The starting design was a 93-residue minibinder that laid three β-strands and a loop against its target, a putative ATP-dependent zinc protease domain-containing protein from Algoriphagus. None of these binders was made or assayed, so structures and outcomes alike are computed.

Target sequence: MEKKIIGRKEKISIPEFDLKLAWAKVDTGAYTSSIHAENIQVVEKEGKKVLCFQVLMPDHKSYTGKTLEFEKFREKRVKNSFGQAESRYLIEITFKFAGEEYPAEFTLSDRSSMRNAILLGRKILRNRFLVDVSGFNLAKIYRKKETKV

Starting binder: GKIDIGITGMMVFVAYEDDNGKETFVEVFIEEDENGKWRIVLAYKGKQYILASGLTKSEARRILREIAKIMKKYKSAAKAIIEVAKFIKKVAQ

Folding the sequences together gives this model.
Amino acid sequence: MEKKIIGRKEKISIPEFDLKLAWAKVDTGAYTSSIHAENIQVVEKEGKKVLCFQVLMPDHKSYTGKTLEFEKFREKRVKNSFGQAESRYLIEITFKFAGEEYPAEFTLSDRSSMRNAILLGRKILRNRFLVDVSGFNLAKIYRKKETKV
Amino acid sequence: GKIDIGITGMMVFVAYEDDNGKETFVEVFIEEDENGKWRIVLAYKGKQYILASGLTKSEARRILREIAKIMKKYKSAAKAIIEVAKFIKKVAQ
């Protein structure tokens, strides 16, 4: 079974976020994928818990400022790199990448001090891709098969 | 040529596409050194170049925003790098 070859930086789309062909770092050192989000909070609306946030940051080309709302999400208590406990929220989105489309889980966090706003971990990539660490935007050749959004 | 840019508060990167579809990738980012001072680094063709150092975080972020404007303005990596270098020379004086 041939796997598609991708580089260390690639473009992805996430329709739920109105995110089209946004740069992401392919991070084989990470298991889970993540996207920078701000003002992450859980509120009650009509008796339901709703996860609210904005994705990316104002300086980002794809930033809309829209508050996104998800009723289906997971919460996970994790330790940060300093050993402090913090909550991380995970949601399932439609992942469009390299001519493929499948549901995938992303962690939301406030990553304002990070160089890359979007990271693709091994879970979303395994069994589908080989990574050429010297390349970038290699997956563009596969997008010719994608339907216009 | 065409460009495609990604910006965060800590990095700007651009893919510059020439008329043959060949892409050249330029990254400029800021980072803190071991003394708590900040520097600006350009990464290009597998090499890194320190453009400025000894800055505060606020100064580094301000300069990075100006660099992002310059990198958006030009359609080739070579021209963009030259103009970033000229800008850095001016702010170092």

In the middle of the interface, the binder's D4, F13 and A15 lay against the target's W23. At one end, the binder's T8, M10, M11, F29 and E31 gathered around the target's R115. At the other, its E23 and F25 met the target's F136, N137 and K140. The binder's E27 formed salt bridges with the target's R8 and K9. This design was the first baseline, and each variant was built on, and compared with, the best design up to that point.

In the T8K and M10I variant, predicted recognition of the target was far poorer than in the baseline. T8, in the first strand, had hydrogen-bonded to the backbone of the target's R115, while M10, in the following loop, had rested along its S113, M114 and R115. The variant could not be placed reliably on the target. Lysine removed a hydroxyl and brought positive charge near an arginine, and isoleucine is shorter and stiffer than methionine, so either could have been responsible.

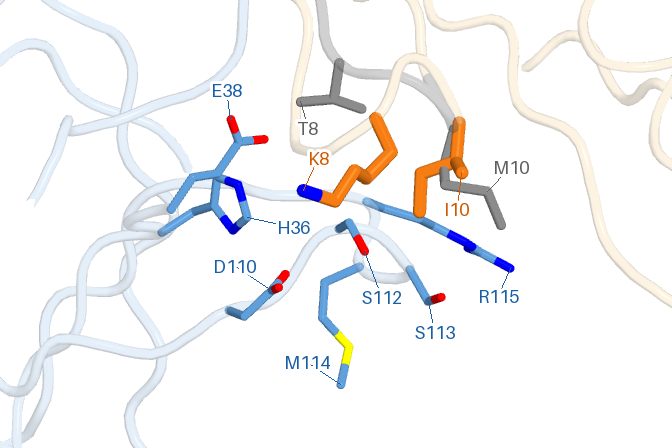
M10I and T8K laid onto the earlier pose near the target's S113, M114 and R115, with old side chains gray, new ones orange and target residues blue. Dashes in these pictures mark polar contacts in a single prediction; the discussion ignores those that don't recur across predictions.

Following F13H, the target was expected to be bound about as well as by the baseline. The second-strand phenylalanine had touched the target's K9 and W23. Histidine stayed against W23 and hydrogen-bonded to K9, and the binder's F25 also reached W23. A flat ring seemed to serve here whether polar or not, but with no clear gain, F13 stayed.

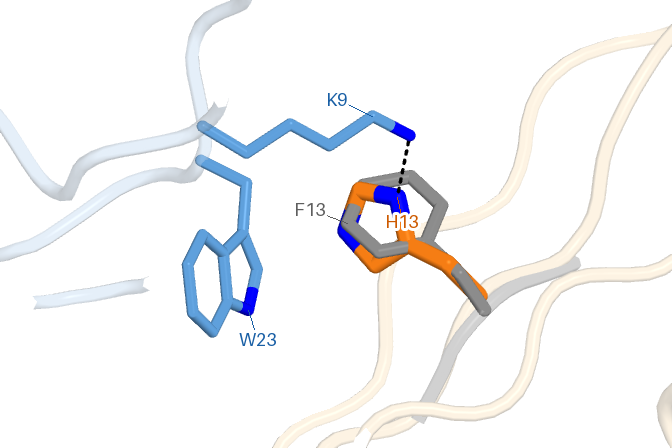
F13H beside the target's K9 and W23.

Under M11G and E66K, computed affinity went down. M11, in the second strand, had leaned on the target's R115, whereas E66, in the first helix, had made no lasting contact. No dependable pose emerged. Glycine would strip away the contact with R115 and could loosen the strand, though the charge reversal may also have mattered.

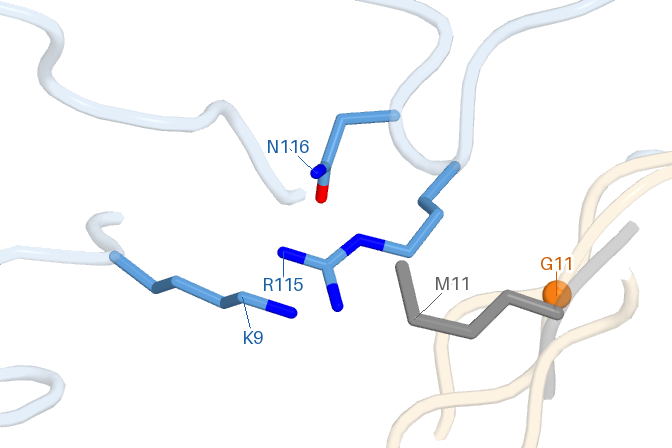
M11G near the target's K9, R115 and N116.

Carrying F29L and E31K, the design was predicted to be a weaker binder than the baseline. Both third-strand residues had engaged the target's R115, F29 by packing and E31 through a salt bridge, and the variant's placement was uncertain. An aromatic ring and a carboxylate are natural partners for arginine, and this pair of mutations removed both at once.

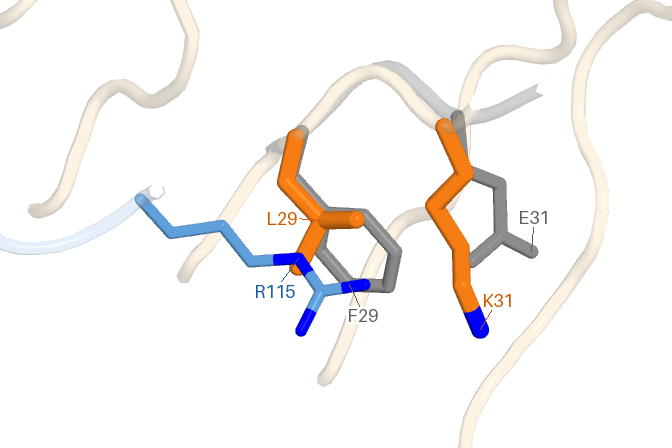
E31K and F29L beside the target's R115.

The D4G variant, set against the baseline, was modelled as a much weaker binder. D4, in the first strand, had formed salt bridges with the target's K11 and K61 while touching K11 and W23. With glycine there was no convincing docked arrangement. The likeliest reading was that the two lysines needed their acidic partner, although glycine is also a poor strand former.

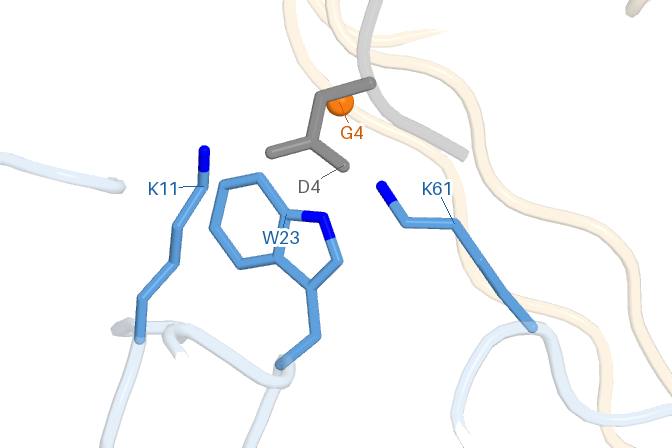
D4G laid onto the earlier pose, with the target's K11, W23 and K61.

In the I5V and E23K variant, computed recognition was again far poorer than in the baseline. I5, in the first strand, had only grazed the target's W23 and K61. E23, in the third, had hydrogen-bonded to its N137 and paired with its K140. The variant found no settled position. Putting one lysine opposite another was an obvious suspect, but the smaller valine could not be cleared.

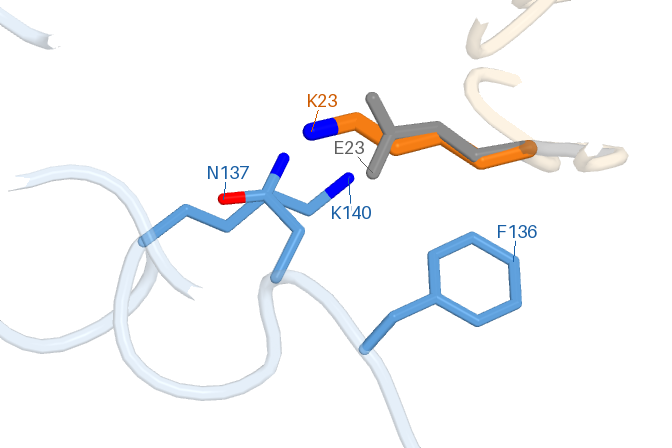
E23K laid onto the earlier pose, with the target's F136, N137 and K140.

Following D4R, the target was expected to be bound far worse than by the baseline. The carboxylate that had bridged the target's K11 and K61 gave way to a long, positive side chain, and the pose became unreliable. Since both deleting and reversing the charge had been costly, the aspartate itself looked important.

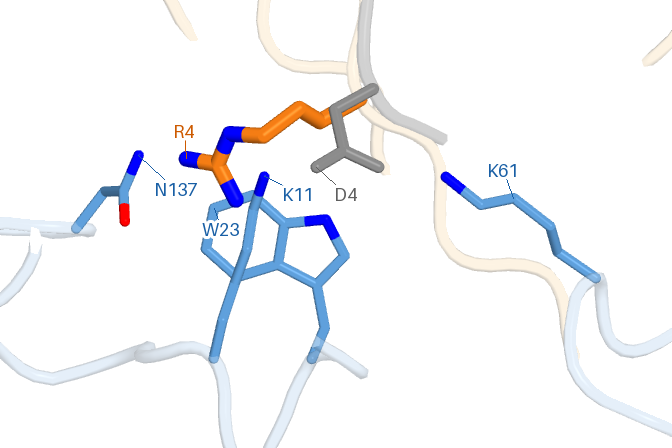
D4R laid onto the earlier pose, with the target's K11, W23, K61 and N137.

Under I5Y, predicted affinity went up sharply. Where isoleucine had hardly reached the target, tyrosine settled against K61. The binder's T8 also gained contact with the target's N116, and its F25 with W23. A broad ring can cover the hydrocarbon stem of a lysine, which may have seated the whole sheet more closely. This variant became the baseline.

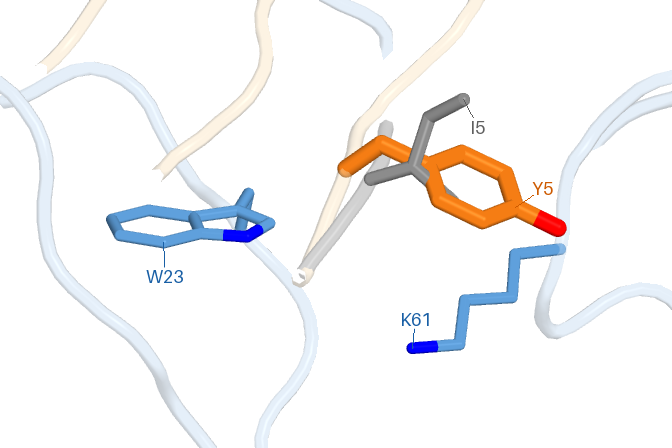
I5Y beside the target's W23 and K61.

Carrying Y5S, the design was computed to be a much weaker binder than the new baseline. Serine offered a hydroxyl but none of the ring that had lain against the target's K61, and no trustworthy pose remained. That suggested the tyrosine's value lay in its reach and surface.

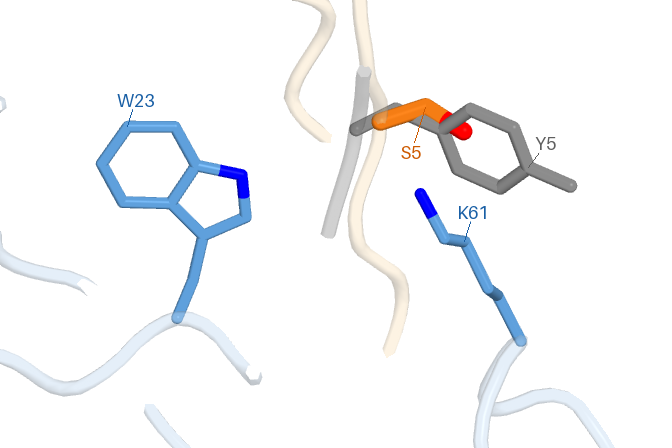
Y5S with the target's W23 and K61.

The Y5A and K57E variant, set against the baseline, was also predicted to bind far more weakly. Alanine removed the ring from the target's K61, while the first-helix K57 had merely brushed the target's S113. The complex was again poorly defined. The loss matched that seen with serine, although the share due to K57E was unknown. Y5 stayed.

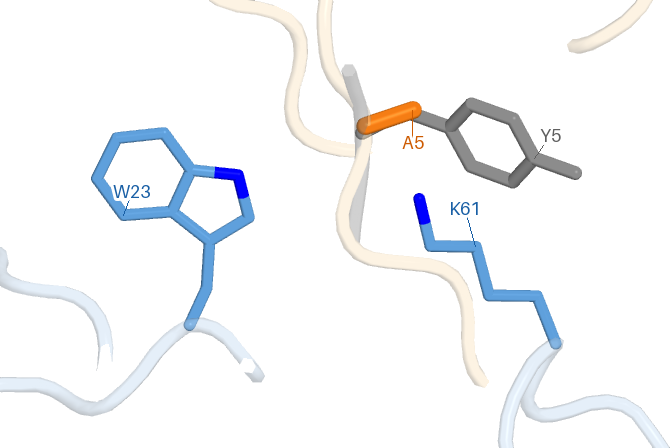
Y5A with the target's W23 and K61.

In the G9Q and A43E variant, predicted recognition was better than in the baseline. Neither original residue had held a contact. Q9, in the loop, now just skimmed the target's S112, and E43, in the fourth strand, formed a salt bridge with its R8, which the binder's E27 relinquished. E43 may have been the better-placed partner for that arginine, but the mutations were never separated. Both were carried into the new baseline.

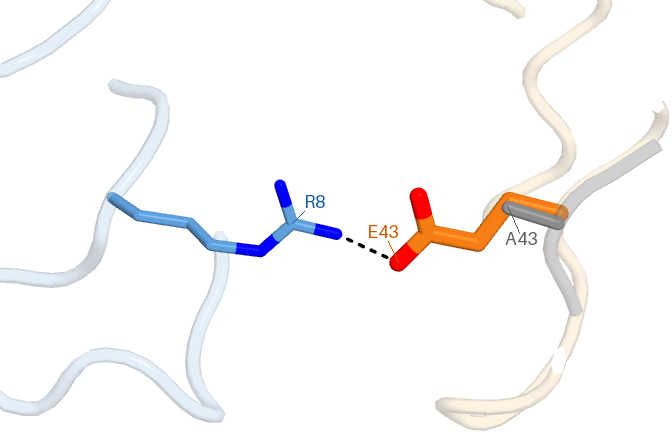
A43E beside the target's R8.

Following F29L, this time alone, the target was expected to be bound far worse than by the baseline. Leucine still touched the target's R115, as phenylalanine had. Elsewhere, the binder's E27 regained its bridge to R8, and its A15 lost contact with W23. An aliphatic side chain cannot offer arginine an aromatic face, so the nature of the contact probably mattered more than its presence.

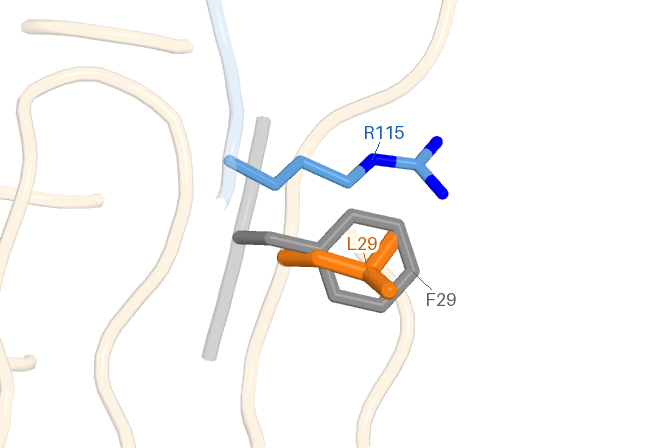
F29L beside the target's R115.

Under G21S and R61Y, computed affinity held roughly steady. The binder's position 21, in the third strand, only grazed the target's K140 as either glycine or serine. Its R61, in the first helix, had lightly touched the target's S112, and tyrosine made no stable contact. Both sites seemed peripheral, and neither mutation was kept.

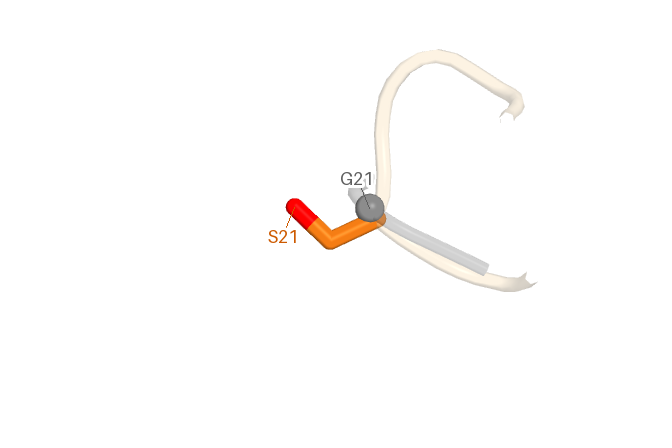
G21S, with no target residue close enough to be drawn.

Carrying F29M, the design was modelled as a much weaker binder than the baseline. Methionine also stayed against the target's R115, but contacts shifted elsewhere. The binder's G21 backbone hydrogen-bonded to K140, its E23 pressed against N137 and its E27 paired with R8, while its F13 left F136 and its F25 left N137. The gains evidently did not compensate, and a second hydrophobic side chain had been unable to stand in for the ring.

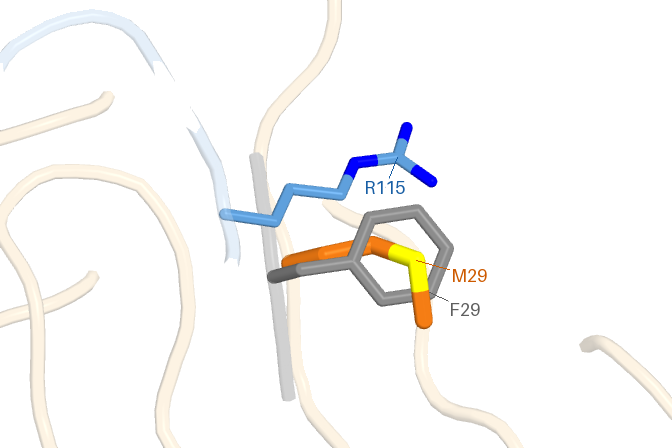
F29M beside the target's R115.

The F29E variant, set against the baseline, was likewise a far weaker binder in the prediction. Glutamate kept contact with the target's R115 and added a salt bridge, and the binder's I30 backbone hydrogen-bonded to the same arginine. However, the binder's M10 came away from S113 and its A15 from W23. With all three replacements faring badly, the phenylalanine probably supplied a flat surface that helped set the binder's position, something complementary charge could not replace.

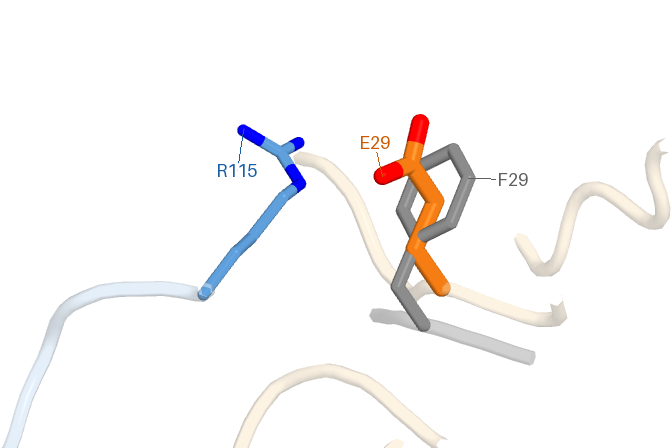
F29E beside the target's R115.

In the G6D variant, predicted recognition improved over the baseline. The first-strand glycine had scarcely met the target's W23. Aspartate lay against K9 and W23, formed a salt bridge with K9 and hydrogen-bonded to H60, while the binder's E27 gave up its own bridge to K9. A short acid apparently filled unused space and satisfied several neighbours together. The mutation was kept.

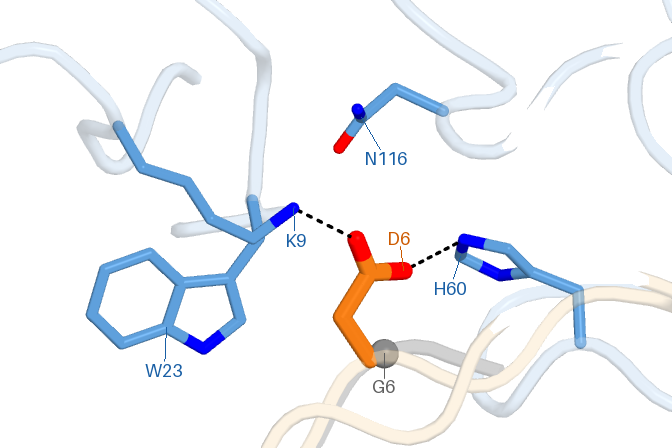
G6D among the target's K9, W23, H60 and N116.

That variant was the best overall. It carried I5Y, G6D, G9Q and A43E, had a confidently modelled interface, and was predicted to bind far better than the starting design.

Final binder: GKIDYDITQMMVFVAYEDDNGKETFVEVFIEEDENGKWRIVLEYKGKQYILASGLTKSEARRILREIAKIMKKYKSAAKAIIEVAKFIKKVAQ

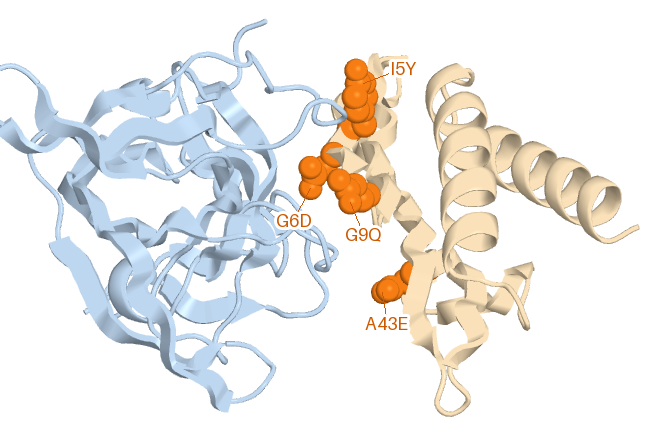
The final complex, with the target pale blue, the binder pale orange and the side chains that differ from the start as orange spheres.

For this basic surface, the predictions favored well-placed acids alongside aromatic rings. The binder's first strand did best with aspartate at 4 for the target's K11 and K61, tyrosine at 5 against K61, and aspartate at 6 for K9 and H60. The target's R115 was best served by phenylalanine at binder position 29, with T8, M10 and M11 around it, though those three were only changed in combination with other mutations. The same caution applied to the binder's E23 opposite K140 and E43 opposite R8. Binder position 13 accepted either phenylalanine or histidine against W23. The predictions argued against positive charge facing the target's lysines and arginines, against glycine at 4 or small side chains at 5, and against giving up the ring at 29, even for a new salt bridge.